# Editing a Minibinder Against a DUF1801 Protein

The target was a DUF1801 domain-containing protein from Bacteroidota.

Target sequence: MASSKPQTIDDYMAAFPQSTQQAMQVVRDTIHSALPGLEETISYAIPAFKSKGKCLVYFAGYKTHVGMYPVPTAHPALSKAYEGYKTSGKGAVQFPLNKKMPVALIKKTVKLMYVEQLQKLKG

Starting binder: REPTEEDLRRHRELRDEAEQLPIIGFDIIRDAIEDGYSGEELAEVIRNVIEPFEDFLEKLRRFRERLRQ

Structure prediction before any mutation:
């Protein structure tokens, strides 16, 4: 029973329909644009991005959406923007595949996540 | 005997990881369920979530072993 866990984000995305791959590529590119220098990895068998040895943000493809984790959707700077999205209330957000990926919102989100991670590291 | 600075740093790292594991792992499972995954598809998602938990438990066991030396 050999593991088929993807080794790279490219390998992960290749298993999906082309339209889903395109949406995930937008999310991937947006994260890199917002935070240059993040290292790509795979964790939970899904794409993840590391900063200073710790995973900052994850995304995954599903049949009808792209999930992103751990999004602080309750944060005052983000909560209104995420009202139109399905969320877990604990840090999951669903971006429907039948809509364009919200590039500006994703940039804002991951930059905030990075600032919060830096604050936690400083103590 | 006082804990070392390395002991305290390692404890904080493990605590932070433990706090995130169930949140991210179960959000992944929930997303799959809400998107209609079931049977073998869902079982595979869960299998992939189990692995990080197993890795965490091993880290915790290693920390305990180091403290006993």
């Amino acid at each position: 029973m050999a593991s088929s866990k993807p080794q790279t984000i490219d390998d992960y995305m290749a298993a999906f329909p082309q339209s889903t791959q395109q949406a995930m590529q937008v999310v991937r590119d947006t994260i890199h644009s917002a935070l240059p220098g993040l290292e790509e990895t795979i964790s939970y068998a899904i794409p993840a991005f590391k900063s200073k040895g710790k995973c900052l943000v994850y995304f995954a493809g599903y049949k009808t959406h792209v999930g992103m984790y751990p999004v602080p959707t309750a944060h005052p700077a983000l909560s209104k923007a995420y009202e139109g999205y399905k969320t877990s209330g604990k840090g999951a957000v669903q971006f429907p595949l039948n809509k364009k990926m919200p590039v500006a919102l994703i940039k804002k989100t991951v930059k905030l996540m990075y600032v919060e991670q830096l604050q936690k590291l400083k103590g | 005997r006082e804990p070392t600075e390395e002991d305290l740093r390692r404890h904080r790292e493990l605590r932070d990881e433990a706090e995130q594991l169930p949140i991210i792992g179960f959000d992944i499972i929930r997303d799959a369920i809400e998107d209609g995954y079931s049977g073998e598809e869902l079982a595979e998602v869960i299998r992939n979530v189990i692995e990080p938990f197993e890795d965490f438990l091993e880290k915790l066991r290693r920390f305990r072993e180091r403290l006993r030396q």

All structures and binding effects described here came from computation, and none was measured.

## The first helix and the target's tyrosines

Changing binder Gly25 to Ile and Asp35 to His yielded a variant predicted to grip the target far less firmly than the starting sequence, which remained the working design. Gly25 had only grazed target Tyr44, while Asp35 had packed along the target's Tyr62–His65 stretch and hydrogen-bonded to Lys63 and Thr64 there. The variant could not be placed reliably on the target, and neither edit could be singled out.

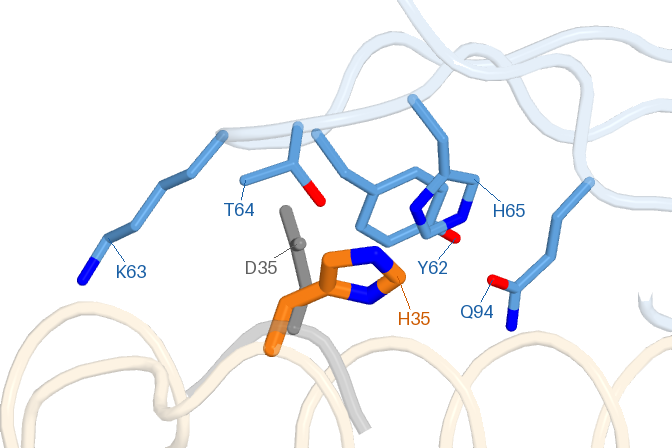
Binder Asp35 to His, overlaid on the earlier design's pose near target Tyr62–His65 and Gln94, with the old side chain gray, the new one orange and target residues blue. Each close-up shows one of several predicted models, with close polar atoms joined by dashes; some don't hold up in repeat predictions, and the text doesn't count them.

Ile28 to Met with Tyr37 to Glu reduced predicted binding, and the pair was discarded. Methionine kept the isoleucine's contacts with target Tyr44, Ile46, Tyr62 and Tyr69. Glu37 hydrogen-bonded to the backbone of target Lys63 but lacked the old ring's packing against target Tyr62. Either that loss or methionine's greater flexibility may have been costly.

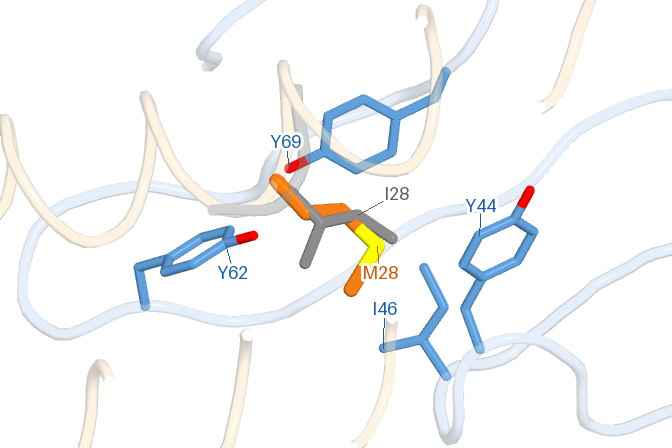
Binder Ile28 to Met among target Tyr44, Ile46, Tyr62 and Tyr69.

Under Gly25 to Ser, computed affinity held roughly steady, and the edit was not kept. Serine, like glycine, only brushed target Tyr44. Hydrogen bonds from binder Leu21 to target Tyr44 and binder Asp27 to target Ala92 disappeared without evident cost.

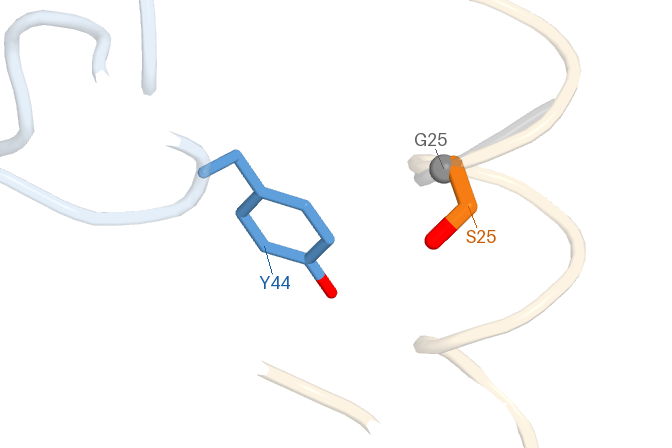
Binder Gly25 to Ser beside target Tyr44.

Modelled engagement of the target persisted essentially unchanged with Leu21 to Met, so leucine stayed. Both side chains packed against target Tyr44, and the hydrogen bond from the binder's backbone needed no particular side chain.

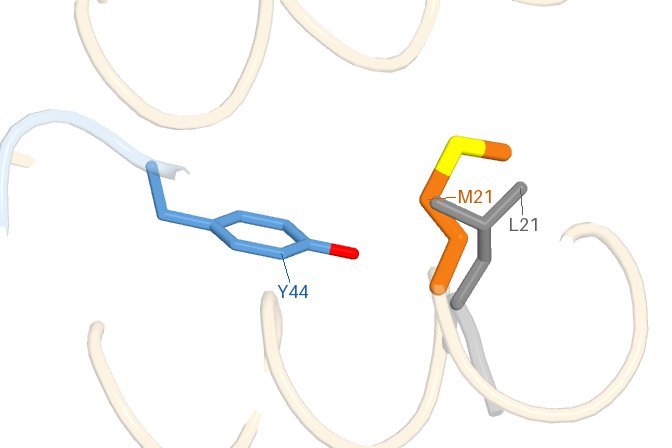
Binder Leu21 to Met beside target Tyr44.

Ile28 to Glu gave a binder predicted to be looser than the working design, and was dropped. Glutamate still touched target Ile46 but lost the packing against target Tyr44 and Tyr69 and the backbone hydrogen bond to target Tyr62. A charged group probably suited this largely nonpolar site poorly.

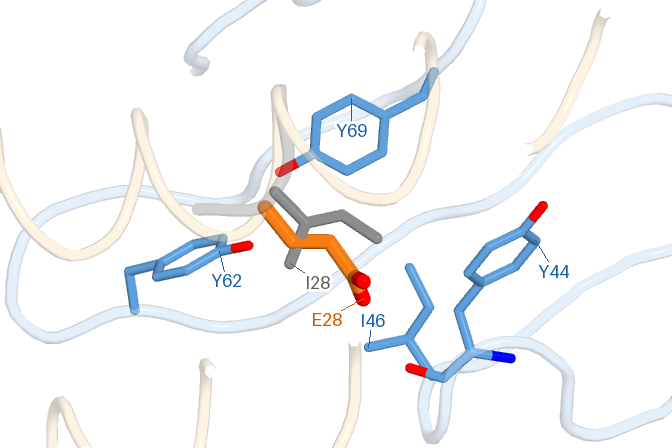
Binder Ile28 to Glu with target Tyr44, Ile46, Tyr62 and Tyr69.

Ile24 to Tyr with Glu41 to Tyr was expected to weaken binding, and neither edit was retained. Ile24 had rested on target Tyr44 and Tyr58, and Glu41 had formed a salt bridge with target Lys63. Crowding or the lost charge could have been responsible, but the variant's placement was too uncertain to tell.

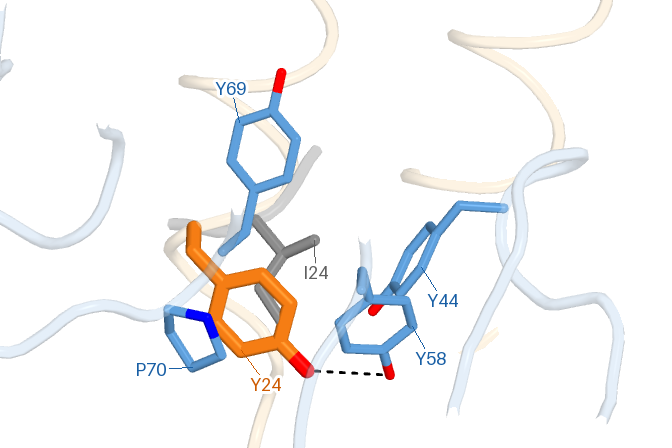
Binder Ile24 to Tyr near target Tyr44, Tyr58, Tyr69 and Pro70.

Asp31 to Leu yielded a binder predicted to hold the target less firmly, so aspartate stayed. Leucine packed against target Tyr62, Tyr69, Ala92 and Gln94, but gave up contact with target His65 and the hydrogen bonds to target Tyr69 and Gln94. In this background, nonpolar packing apparently did not repay those losses.

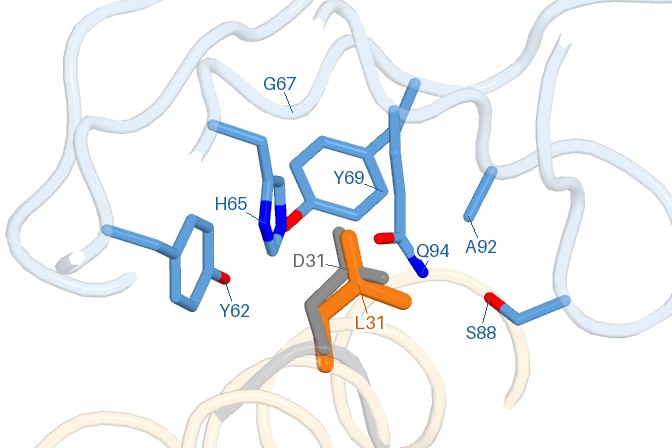
Binder Asp31 to Leu among target Tyr62, His65, Tyr69, Ala92 and Gln94.

## Near target Lys54 and the C-terminal helix

Asp16 to Gln barely altered predicted binding and was set aside. Aspartate's salt bridge with target Lys54 gave way to glancing contact with that lysine and target Lys120 and Leu121. The bridge thus seemed to contribute little, as is common for exposed ion pairs competing with water.

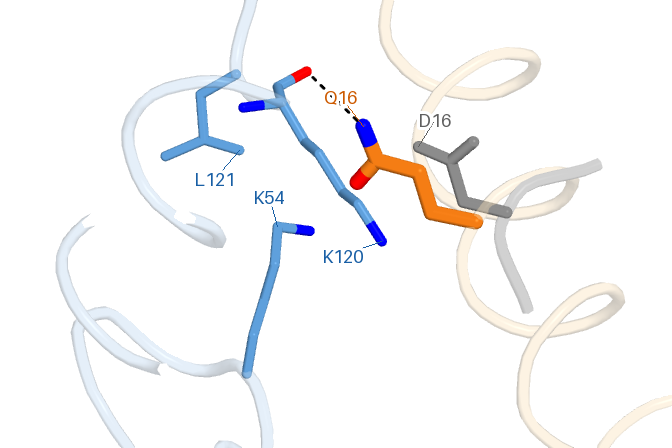
Binder Asp16 to Gln near target Lys54, Lys120 and Leu121.

Under Asp16 to Leu, computed affinity went up, and this variant became the working design. In place of the salt bridge, leucine packed against Gln117, Lys120 and Leu121 on the target's C-terminal helix. Binder Arg12 also gained a hydrogen bond to the backbone of target Leu121 and contact with target Lys122 and Gly123. Leucine plausibly covered a nonpolar patch, since even lysine and glutamine offer hydrocarbon stems to pack against.

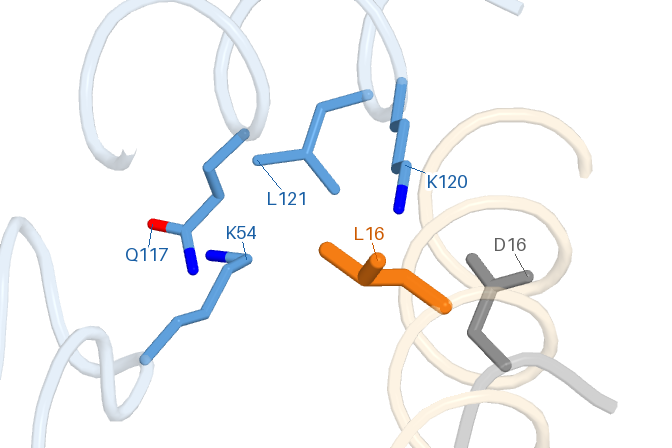
Binder Asp16 to Leu with target Lys54, Gln117, Lys120 and Leu121.

With Gln20 to Arg, modelled engagement remained about the same, and glutamine was retained. It had scarcely reached target Cys55 and Pro70, whereas arginine packed on that proline and hydrogen-bonded to target Gln117 and the backbone of target Cys55 and Leu56. The cost of immobilizing a long side chain and stripping away its water may have cancelled the gain.

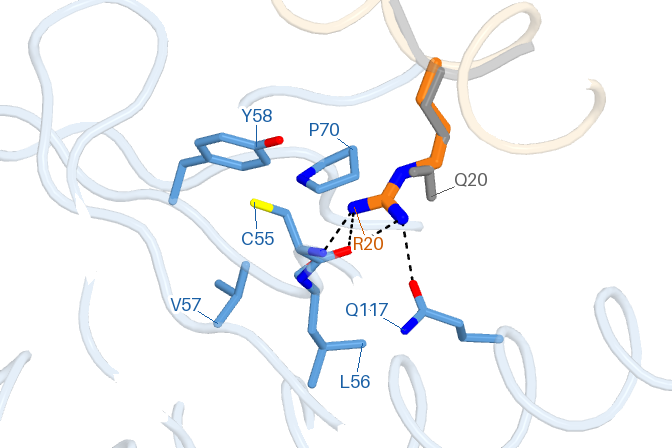
Binder Gln20 to Arg near target Cys55, Leu56, Pro70 and Gln117.

## Around target Tyr44

Pro52 to Phe, in the binder's second helix, was predicted to loosen binding and was discarded. Proline had packed against target Tyr44, and phenylalanine reached target Ser43 as well. The contacts did not explain the decline, though the ring may have been too bulky.

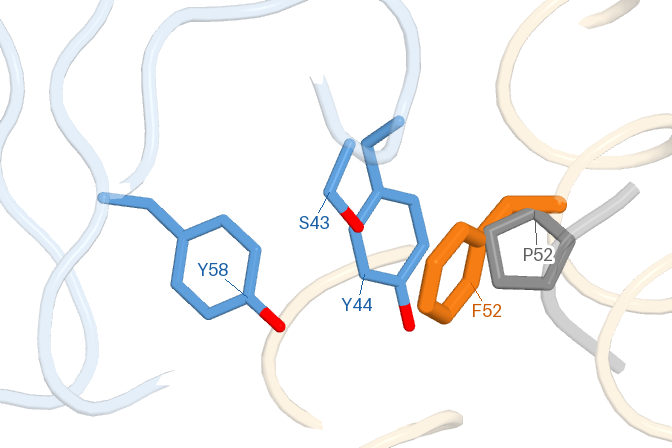
Binder Pro52 to Phe near target Ser43, Tyr44 and Tyr58.

Arg30 to Glu with Pro52 to Met was expected to leave binding much as it was, and neither was carried forward. Glu30 lost the arginine's contact with target Ser88, while Met52 lay against target Ser43 and Tyr44. Both edits could have been neutral, or their effects could have offset each other.

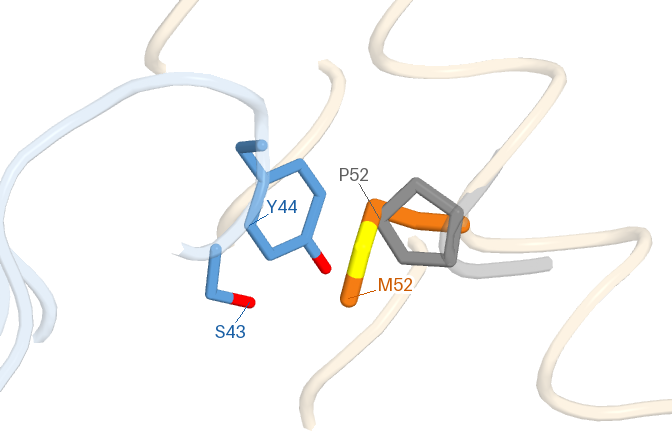
Binder Pro52 to Met beside target Ser43 and Tyr44.

Pro52 to Val yielded a binder predicted to grip more firmly, and it joined Leu16 in the working design. Valine packed on target Tyr44 as proline had, and binder Asn48 now touched that ring too. Valine restored the backbone NH that proline lacks, but so had phenylalanine and methionine, suggesting that its compact shape also mattered.

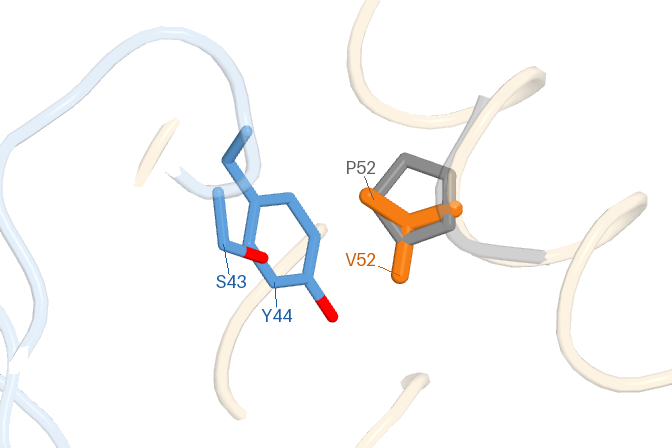
Binder Pro52 to Val beside target Ser43 and Tyr44.

Leu21 to Ile made little difference to predicted binding and was not kept. By now Leu21 only skimmed target Tyr44, and isoleucine did likewise. Together with the methionine result, this suggested a peripheral position tolerant of similar nonpolar side chains.

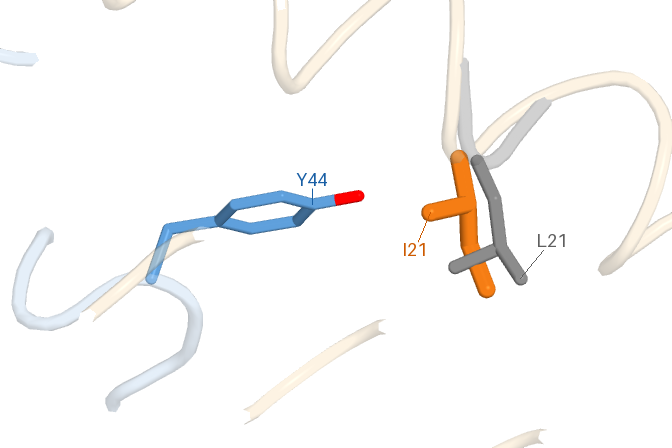
Binder Leu21 to Ile near target Tyr44.

## Along the first helix

Under Leu16 to Glu, computed affinity fell sharply, so leucine stayed. Glutamate restored a salt bridge with target Lys54 but abandoned the packing on target Gln117, Lys120 and Leu121, and binder Arg12 lost its contacts with target Leu121 and Lys122. Across aspartate, glutamine, leucine and glutamate, nonpolar packing appeared to be worth more here than charge pairing.

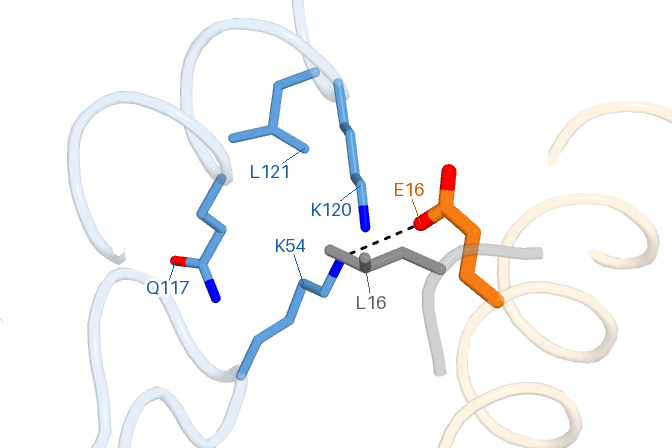
Binder Leu16 to Glu with target Lys54, Gln117, Lys120 and Leu121.

Modelled engagement intensified with Ile24 to Val and Asp31 to Leu together, and both entered the working design. The smaller valine kept the contacts with target Tyr44, Tyr58 and Pro70. Leu31 again traded hydrogen bonds for packing against target Tyr62, Tyr69, Ala92 and Gln94, and binder Asp35 gained a backbone hydrogen bond to target Lys63.

Asp31 to Leu had been predicted to hurt when made alone in the starting design. Valine may have let the helix settle differently, or the intervening Leu16 and Val52 may have changed the context. No variant isolated Val24, so neither edit could take the credit alone.

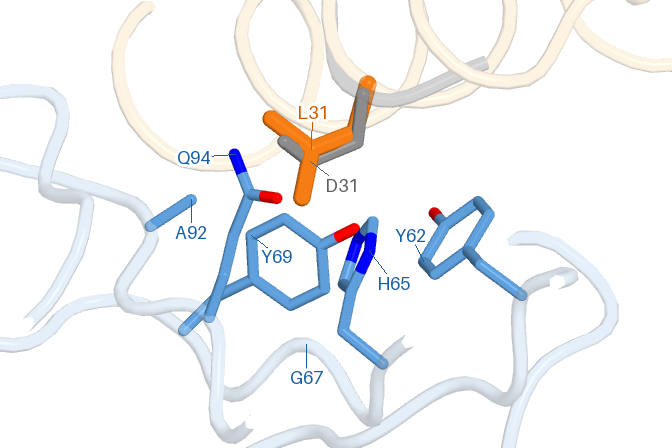
Binder Asp31 to Leu among target Tyr62, His65, Tyr69, Ala92 and Gln94.

Asp27 to Glu with Glu40 to Leu gave a binder predicted to be on par with the working design, which was retained. Glu27 preserved the packing on target Tyr69 and Ala92 and the hydrogen bonds to target Ser88 and Ala92, adding contact with target Gly91. Binder position 40 had no lasting contact with the target in either form.

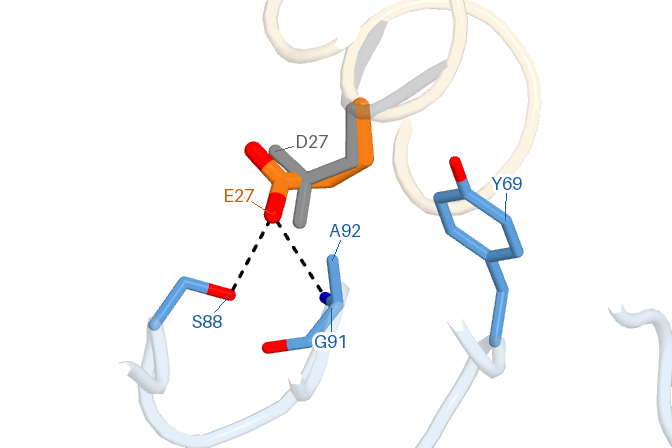
Binder Asp27 to Glu near target Tyr69, Ser88, Gly91 and Ala92.

Glu13 to Pro with Glu19 to Thr was expected to weaken binding, and both were dropped. Pro13 still packed against target Lys54 and Leu121 but lost the salt bridge to that lysine, while Thr19 lost the bridge to target Lys120. Proline may also have distorted the helix, and these possible causes could not be separated.

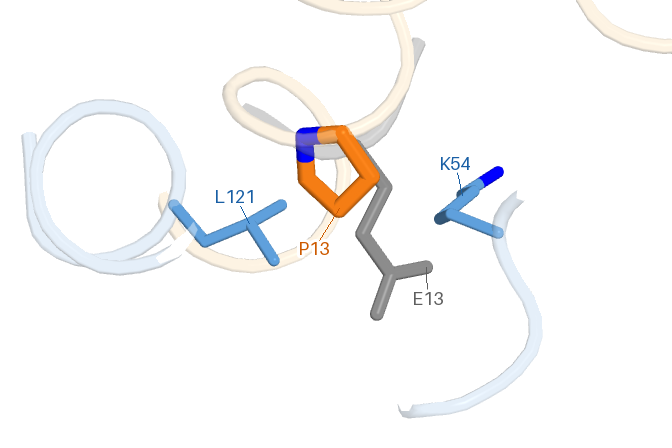
Binder Glu13 to Pro beside target Lys54 and Leu121.

## The interface as a whole

The best design carried Asp16 to Leu, Ile24 to Val, Asp31 to Leu and Pro52 to Val. It was predicted to bind far better than the starting design, with a confidently modelled interface.

Final binder: REPTEEDLRRHRELRLEAEQLPIVGFDIIRLAIEDGYSGEELAEVIRNVIEVFEDFLEKLRRFRERLRQ

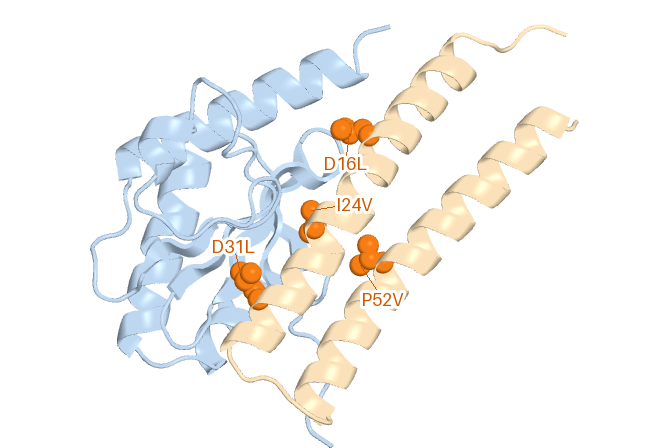
The final complex, with the target pale blue, the binder pale orange and side chains that differ from the start as orange spheres.

The predictions favored modestly sized nonpolar side chains at the main packing sites. Leucine suited binder position 16, against target Gln117, Lys120 and Leu121. Binder Val24, Ile28 and Val52 gathered around target Tyr44, with Val24 extending to target Tyr58 and Pro70, and Ile28 to target Ile46 and Tyr69. Leucine at binder position 31, against target Tyr62 and Tyr69, was favored only in a design that also held Leu16, Val24 and Val52.

Polar contacts bordered this packing. Binder Glu13 and Glu19 paired with target Lys54 and Lys120, and binder Arg12 and Asp35 reached the target backbone at Leu121 and Lys63. Either acid appeared acceptable at binder position 27, beside target Ser88.

The predictions argued against glutamate at binder positions 16 and 28 and phenylalanine at 52. Less certainly, because the edits came in pairs, they discouraged large side chains at binder positions 24 and 25, proline at 13, and replacing Asp35 or Tyr37. Overall, they favored a close nonpolar fit over added bulk or extra hydrogen bonds.